Side-chain edits in a minibinder against ATP synthase subunit delta

The target was ATP synthase subunit delta from Parachlamydia, or possibly one domain of it.

Target sequence: MKRALSLQYAKALFRSTDALEQLNQWQSHLKAFEDMLKQSSDFQRFLISTQFSQEEKKRVLQKCYKDHFDLKFLDFIAYIVKQQKLSHLPLIIQEFSRMLNEKAGVLQAELVTAHPMDPKIIEDLKEKLKKAYQKEIKMDQQINPSIIGGGVLTIGNQMWDFSIKSRLKQMKQTLLTEIRQES

Starting binder sequence: MSKKSKKKSDESLDKFVDKYLKKFKKLVDKDDKKSIIELIADLKKDGSRYGLIIYILFKPAYSLYKKKKKKKQ

Backbone model:
Amino acid sequence: MKRALSLQYAKALFRSTDALEQLNQWQSHLKAFEDMLKQSSDFQRFLISTQFSQEEKKRVLQKCYKDHFDLKFLDFIAYIVKQQKLSHLPLIIQEFSRMLNEKAGVLQAELVTAHPMDPKIIEDLKEKLKKAYQKEIKMDQQINPSIIGGGVLTIGNQMWDFSIKSRLKQMKQTLLTEIRQES
Amino acid sequence: MSKKSKKKSDESLDKFVDKYLKKFKKLVDKDDKKSIIELIADLKKDGSRYGLIIYILFKPAYSLYKKKKKKKQ
């Protein structure tokens, strides 16, 4: 329910333009505004206060921040404030960023290993994945010592488990079959 | 609320913001960090409800200005 509403707010802003550059700018604006809220509880209290009309809050936001944020973005923020959904901003950012990555042709990949990997090996893996998927790869690496050898690579809806818990011969056969079928 | 009620508060938040925003922008254009800090401190010290609200608004605005300045360099 909270995620569904946050998705609708994110969609409203996302679909108001087709320009990838504008969407990247708005992602940056959303993150900056969230940081302002985190750094100042007084700023957050001002925005949710009932002492001022929503029009006064909108005008003040526009006057004070138009040199840093475009007016369409500030109108969007003012609308969220008017709807009393400012607490949804973290989820709105999450959903907006997910849609932006999809449009930009960026695949999110997570690599979990027992030990830190050589950066050269990680770069080779990114390059091979980029060629295989024809998309840019955003790789997050995580170390989990509980993995007994090997690692786990997750891309989109697929997971490749190379840990010792996965039998080596089955893992090799599974990878070959899935790569062939996915293509 | 009627239109006359809002006009009777002519020293409304909007007018108060306009007064200090002009001064703030002039100091930012000059890159006068000391005077900006003094202006923000004076607004907090003012003690009026509107002074405190403008302090709350200008502190994040100055933080954004500092980030923009670093990015240019």
């Amino acid at each position: 329910m909270k995620r569904a509403l946050s998705l609708q707010y994110a969609k409203a802003l996302f679909r108001s333009t087709d320009a990838l550059e504008q969407l990247n700018q708005w992602q940056s604006h959303l993150k900056a505004f969230e940081d302002m809220l985190k750094q100042s509880s007084d700023f957050q209290r001002f925005l949710i206060s009932t002492q001022f009309s929503q029009e006064e809050k909108k005008r003040v936001l526009q006057k004070c921040y138009k040199d840093h944020f475009d007016l369409k973005f500030l109108d969007f923020i003012a609308y969220i404030v008017k709807q009393q959904k400012l607490s949804h901003l973290p989820l709105i950012i999450q959903e907006f960023s997910r849609m932006l990555n999809e449009k930009a042709g960026v695949l999110q990949a997570e690599l979990v290993t027992a030990h830190p990997m050589d950066p050269k090996i990680i770069e080779d893996l990114k390059e091979k994945l980029k060629k295989a998927y024809q998309k840019e790869i955003k790789m997050d690496q995580q170390i989990n010592p509980s993995i007994i050898g090997g690692g786990v690579l997750t891309i989109g809806n697929q997971m490749w488990d190379f840990s010792i818990k996965s039998r080596l011969k089955q893992m090799k056969q599974t990878l070959l079959t899935e790569i062939r079928q996915e293509s | 609320m009627s239109k006359k009620s809002k006009k009777k508060s002519d020293e409304s938040l909007d007018k108060f913001v306009d007064k200090y925003l002009k001064k703030f922008k002039k100091l930012v254009d000059k890159d006068d960090k000391k005077s900006i800090i003094e202006l923000i401190a004076d607004l907090k010290k003012d003690g009026s409800r509107y002074g405190l609200i403008i302090y709350i608004l200008f502190k994040p605005a100055y933080s954004l200005y500092k980030k923009k300045k670093k990015k240019k360099q």

Binding was never measured; all structures and outcomes described here were computed.

(1) With the starting design as the reference, the first round put leucine in place of Lys67, a residue in the binder's third helix that only grazed target Asp35. The edit was judged likely to be neutral for binding, and the reference stood. Leu67 found no lasting partner, suggesting that this position lay too far toward the edge for a hydrophobic side chain to help.

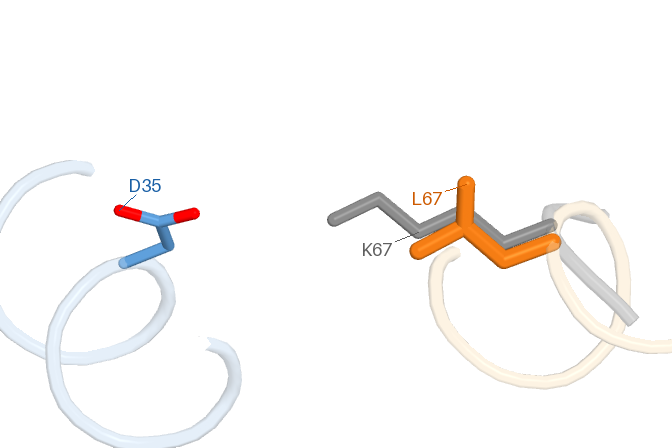
Leucine in place of binder Lys67 near target Asp35, with the old side chain gray, the new one orange and target residues blue. Here and below, any dashes link polar atoms that lie close in one sampled model; only those that persist from model to model count as bonds in the text.

(2) Leucine was introduced in place of binder Ala61, which rested against target Tyr65 from the third helix. The variant's predicted affinity was far higher, and it became the reference. Leu61 kept the same partner, while binder Asp14 gained contact with target Lys63, and the binder's own Tyr65 with target His68. The larger side chain probably covered more of the target's aromatic ring than a methyl group could.

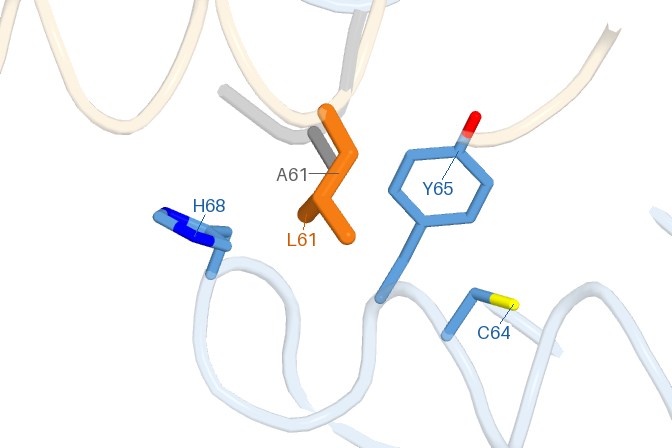
Leucine in place of binder Ala61, with target Cys64, Tyr65 and His68.

(3) The third helix received leucine in place of Ile53, methionine in place of Ile56, valine in place of Leu57 and alanine in place of Leu61. Together, the old residues covered target Asp42, Phe43, Phe46, Phe52, Val60, Cys64 and Tyr65. The verdict was reduced predicted binding, and the reference was retained. Neither Met56 nor Val57 reached target Phe43, and Leu53 exchanged Phe46 for Val60. Poorer coverage of these rings may have contributed, although the return to Ala61 could have explained the decline by itself.

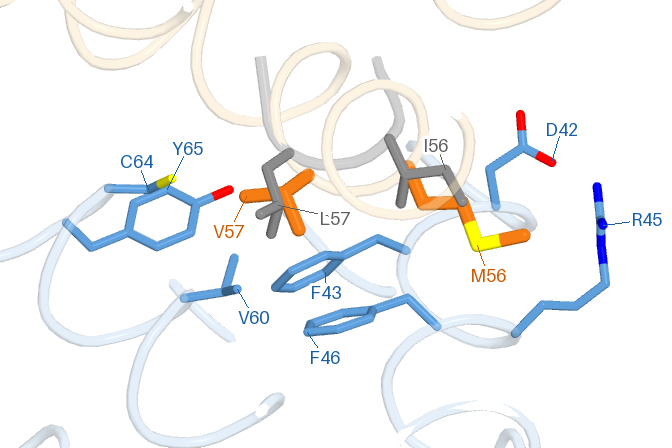
Valine in place of binder Leu57 and methionine in place of Ile56, with target residues including Asp42, Phe43, Phe46, Val60 and Tyr65.

(4) The binder took glutamate in place of Asp14, alanine in place of Leu21, arginine in place of Leu64 and leucine in place of Tyr65. In the first helix, Asp14 had formed a salt bridge with target Arg59, and Leu21 had brushed Lys63 and Cys64. In the third, Leu64 had nestled among target Met36, Tyr65, His68 and Phe69, and binder Tyr65 had leaned on His68. The combination was predicted to be strongly detrimental relative to the reference and was discarded. Arg64 touched only target Ala32 and Met36, Glu14 lacked the salt bridge, and Ala21 and Leu65 made only glancing contact. A charged side chain plausibly suited the largely aromatic pocket poorly, but that edit was not tested alone.

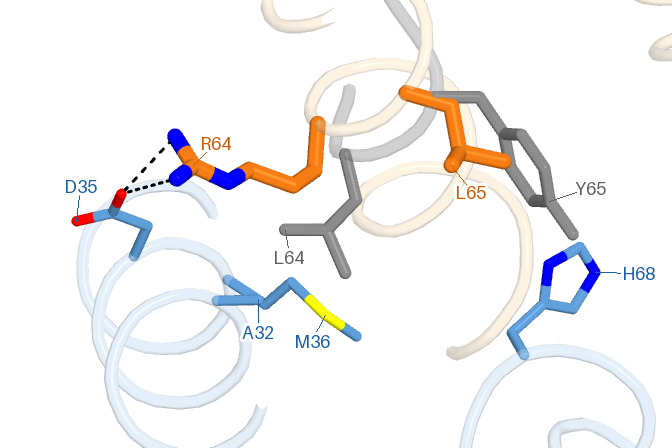
Arginine in place of binder Leu64 and leucine in place of Tyr65, with the old binder laid onto the new pose beside target Ala32, Asp35, Met36 and His68.

(5) This round placed methionine at binder Leu13, tyrosine at Leu57, and arginine at both Leu61 and Lys67. Leu13 and Lys67 had skimmed target Glu56 and Asp35, respectively, and Leu61 had covered Tyr65. Leu57 had been surrounded by target Phe43, Phe46, Val60, Cys64 and Tyr65, with a backbone hydrogen bond to the last. Computed affinity was far lower than for the reference, which remained in place. The complex could not be modelled reliably, so no new contacts could be assigned. Crowding by Tyr57 and the charge of Arg61 were both possible causes.

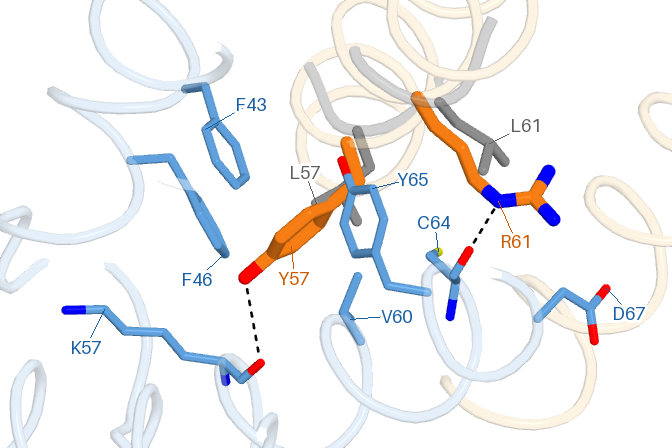
Tyrosine in place of binder Leu57 and arginine in place of Leu61, with target residues including Phe43, Phe46, Val60, Cys64 and Tyr65.

(6) Leucine was tried in place of Asp10, which sat early in the binder's first helix without a consistent target partner. The verdict was improved predicted binding, and the variant became the reference. Leu10 lay against target Glu55 and Glu56, and binder Leu13 also settled onto Glu56. The edit presumably removed a negative charge from an acidic neighbourhood while adding a surface that could meet the glutamates' methylene groups.

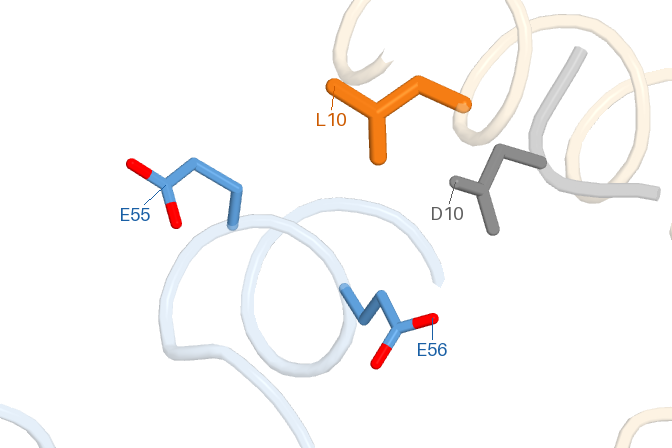
Leucine in place of binder Asp10, with the old binder laid onto the new pose beside target Glu55 and Glu56.

(7) Proline was put in place of binder Leu61, the residue lying on target Tyr65. This was judged likely to be highly detrimental to binding and was not carried forward. Pro61 still touched the tyrosine, but binder Ile53, Ile56 and Leu57 lost contact with target Val60, Asp42 and Phe43, respectively, as other contacts formed. Proline is shorter than leucine and cannot donate a backbone hydrogen bond, so directly after binder Pro60 it may have distorted the helix as well as reducing coverage.

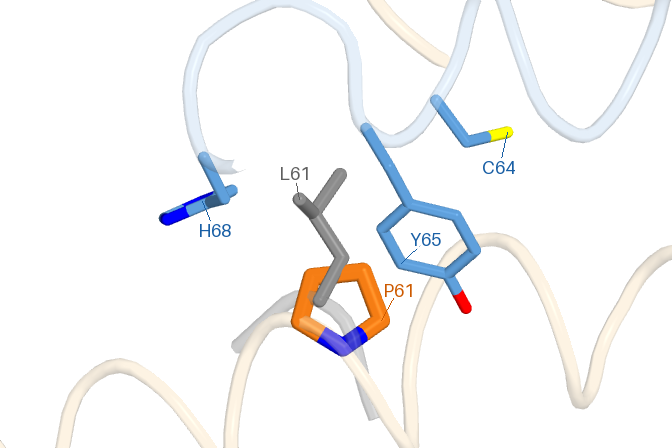
Proline in place of binder Leu61, with target Cys64, Tyr65 and His68.

(8) The binder received phenylalanine in place of Leu13, tyrosine in place of Leu21, aspartate in place of Lys25 and alanine in place of Tyr50. Leu13 had contacted target Glu56 and Val60, and Lys25 had formed a salt bridge with Asp67; Leu21 had only brushed Lys63 and Cys64, as Tyr50 had Glu56. Predicted affinity fell far below that of the reference, and the variant was set aside. Phe13 kept the leucine's partners, Ala50 had none, and Tyr21 lay on target Cys64 and hydrogen-bonded to Asp67. Asp25, however, brought its negative charge close to that same aspartate. Repulsion was a plausible contributor, though inseparable from the other edits.

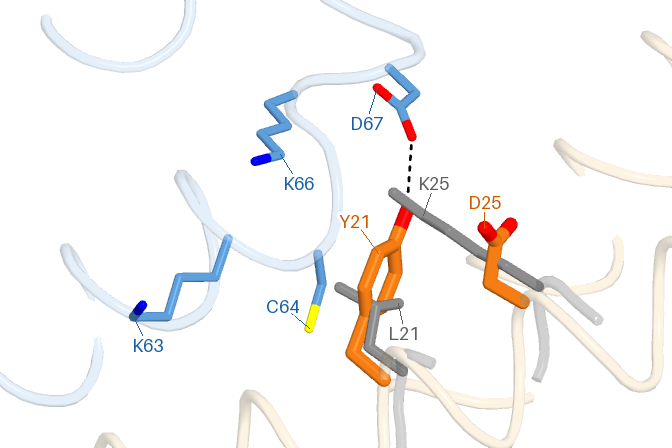
Tyrosine in place of binder Leu21 and aspartate in place of Lys25, with target Lys63, Cys64, Lys66 and Asp67.

(9) The edits were tyrosine in place of binder Lys25, glutamate in place of both Tyr50 and Tyr65, and arginine in place of Lys68. Lys25 had paired with target Asp67, and Tyr50 had grazed Glu56. Binder Tyr65 had hydrogen-bonded to target Asp67 and rested on His68, both of which Lys68 had scarcely reached. The verdict was improved predicted binding, and the whole set entered the reference. Glu65 and Arg68 each lay against target His68 and hydrogen-bonded to it, and Arg68 also bonded to the backbone of Asp67. Tyr25 made only light contact, and Glu50 nothing lasting. The polar network on this target loop may have supplied the gain, though no edit was isolated; the Lys25 salt bridge was evidently dispensable here.

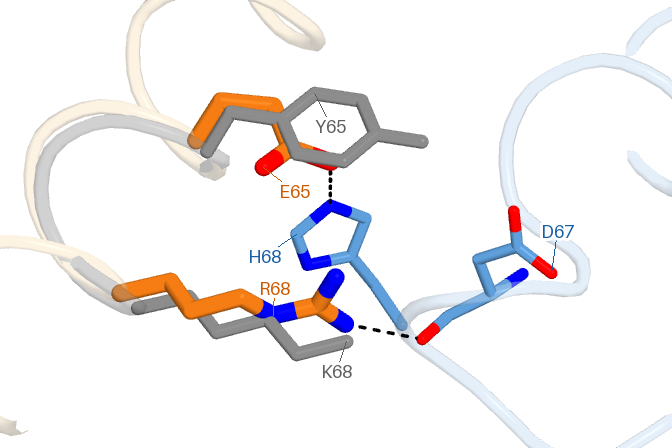
Arginine in place of binder Lys68 and glutamate in place of Tyr65, with target Asp67 and His68.

(10) Leucine was introduced in place of binder Val17, which touched target Lys63 from the first helix. The edit was predicted to be neutral relative to the reference and was not adopted. Leu17 additionally reached target Val60, but binder Ile53 lost that residue, and Leu57 lost Phe46 and Cys64. The extra bulk seemed to redistribute packing without improving it.

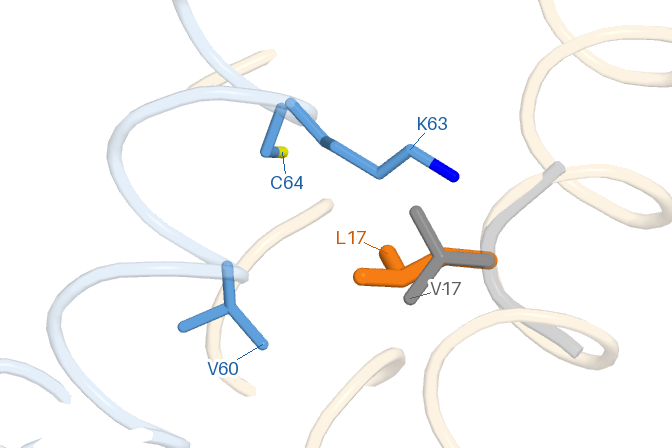
Leucine in place of binder Val17, with target Val60, Lys63 and Cys64.

(11) Proline was put in place of Arg49, which, early in the binder's third helix, hydrogen-bonded to the backbone of target Gln51, lay on Phe52 and formed a salt bridge with Glu56. The variant's computed affinity was lower, so the reference stood. Pro49 held no target residue, and binder Leu10 and Asp14 also lost packing contacts. Arginine's long, positively charged side chain probably anchored this end of the interface in a way that proline could not.

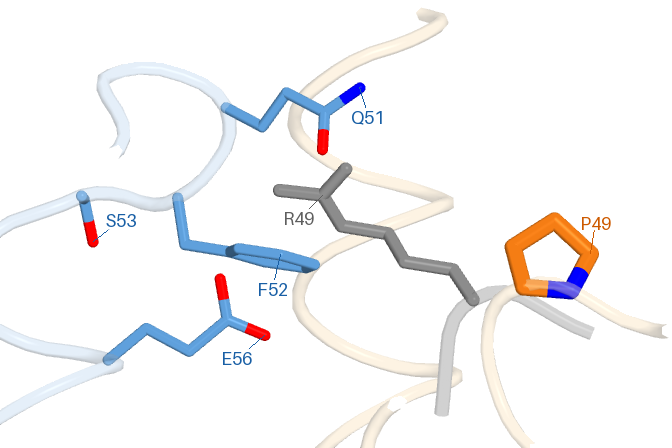
Proline in place of binder Arg49, with target Gln51, Phe52, Ser53 and Glu56.

(12) Glutamine was tried in place of binder Asp14, which lay against target Arg59 and Lys63 and formed salt bridges with both. The verdict was essentially unchanged predicted binding, and the aspartate was kept. Gln14 preserved the packing without the ion pairs. Their net contribution was apparently small, as is common where water competes for charged groups.

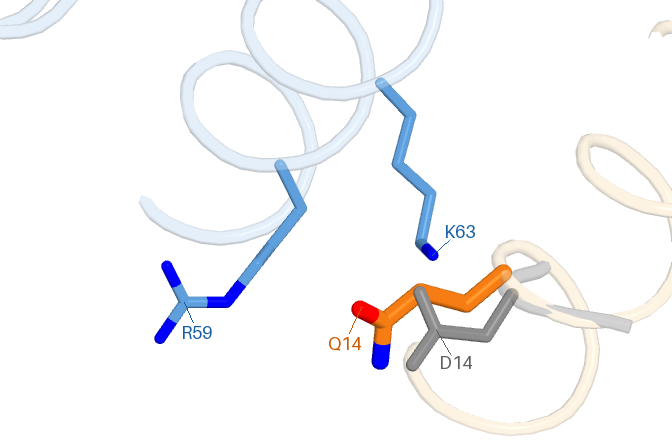
Glutamine in place of binder Asp14, with target Arg59 and Lys63.

(13) Alanine was put in place of Lys72, near the binder's C-terminus and without a regular target contact. The edit was judged likely to be neutral for binding, and the reference was unchanged. Ala72 likewise had no partner, consistent with a position outside the interface.

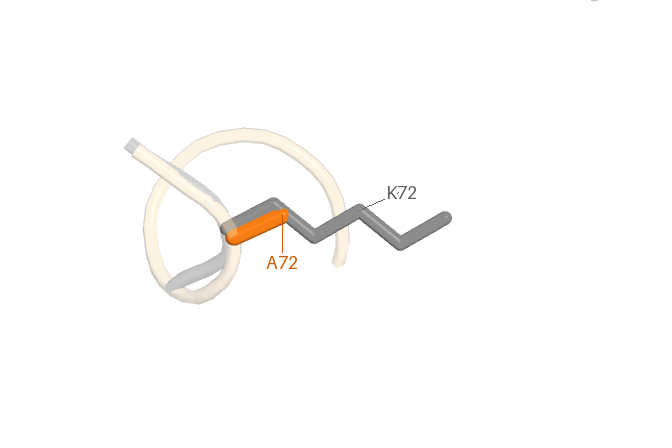
Alanine in place of binder Lys72, with no target residue near enough to be drawn.

(14) The third helix took methionine in place of Leu57, glutamate in place of Leu61, lysine in place of Glu65 and methionine in place of Arg68. The leucines had covered the hydrophobic patch around target Tyr65, while Glu65 and Arg68 had hydrogen-bonded to His68. Predicted affinity was far lower than for the reference, and the edits were dropped. Met57 kept its predecessor's partners and added target Leu61, Glu61 hydrogen-bonded to His68, and Lys65 paired with Asp67. However, the hydrogen bonds from binder positions 65 and 68 vanished, and Leu64 lost contact with target Tyr65. The new contacts perhaps could not offset these losses and the presence of a carboxylate against the tyrosine ring.

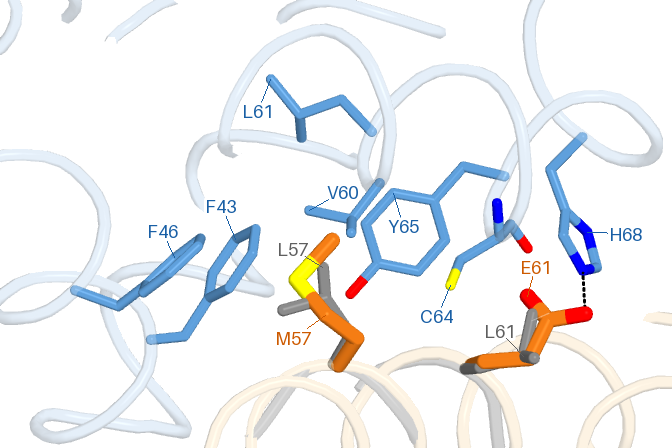
Methionine in place of binder Leu57 and glutamate in place of Leu61, with target residues including Phe43, Phe46, Leu61, Tyr65 and His68.

(15) Phenylalanine in place of binder Leu13, which contacted target Glu56 and Val60, was now examined alone. The verdict was reduced predicted binding, and leucine was retained. Phe13 touched only Val60. The rigid ring probably fitted less well than leucine, and may also have contributed to the decline in round 8, even though both contacts survived there.

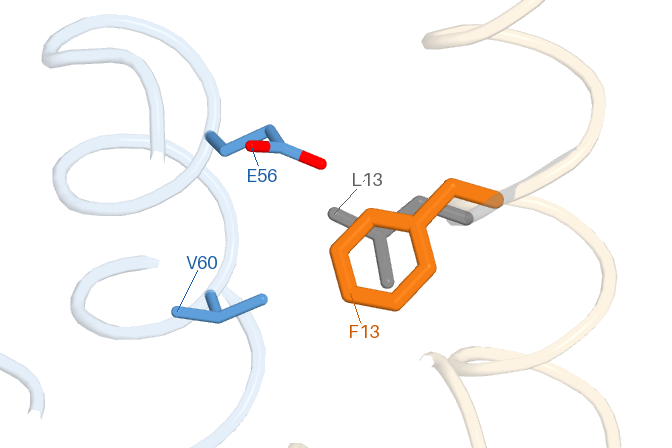
Phenylalanine in place of binder Leu13, with target Glu56 and Val60.

The best design overall was the reference established in round 9. It differed from the start by Leu10, Tyr25, Glu50, Leu61, Glu65 and Arg68, had a confidently modelled interface, and was predicted to bind far better.

Final binder sequence: MSKKSKKKSLESLDKFVDKYLKKFYKLVDKDDKKSIIELIADLKKDGSREGLIIYILFKPLYSLEKKRKKKKQ

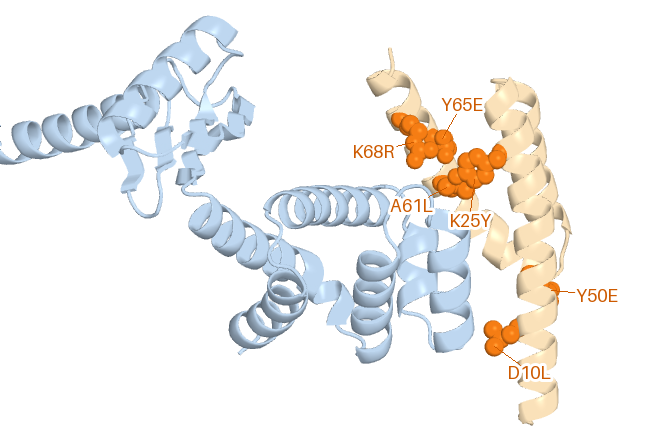
The final complex, with the target pale blue, the binder pale orange and the side chains that differ from the start as orange spheres.

The predictions favored an aliphatic core of binder Ile53, Ile56, Leu57, Pro60, Leu61 and Leu64 over the target surface formed by Met36, Phe43, Phe46, Phe52, Val60, Cys64, Tyr65 and Phe69. Leucine at binder position 61 had the clearest individual support. On the first helix, they favored leucine at positions 10 and 13 beside target Glu55, Glu56 and Val60. At the margins, they favored Arg49 toward target Gln51, Phe52 and Glu56 and, on grouped evidence only, the hydrogen-bonding Glu65 and Arg68 toward the Asp67–His68 loop. Binder positions 14, 17, 67 and 72 each tolerated the alternative tested alone.

The predictions disfavored aspartate at binder position 10, phenylalanine at 13, proline at 49, and alanine or proline at 61. Less certainly, because these edits came in groups, they argued against charged residues at 61 or 64, replacing Leu57, and placing an acidic side chain at 25 beside target Asp67.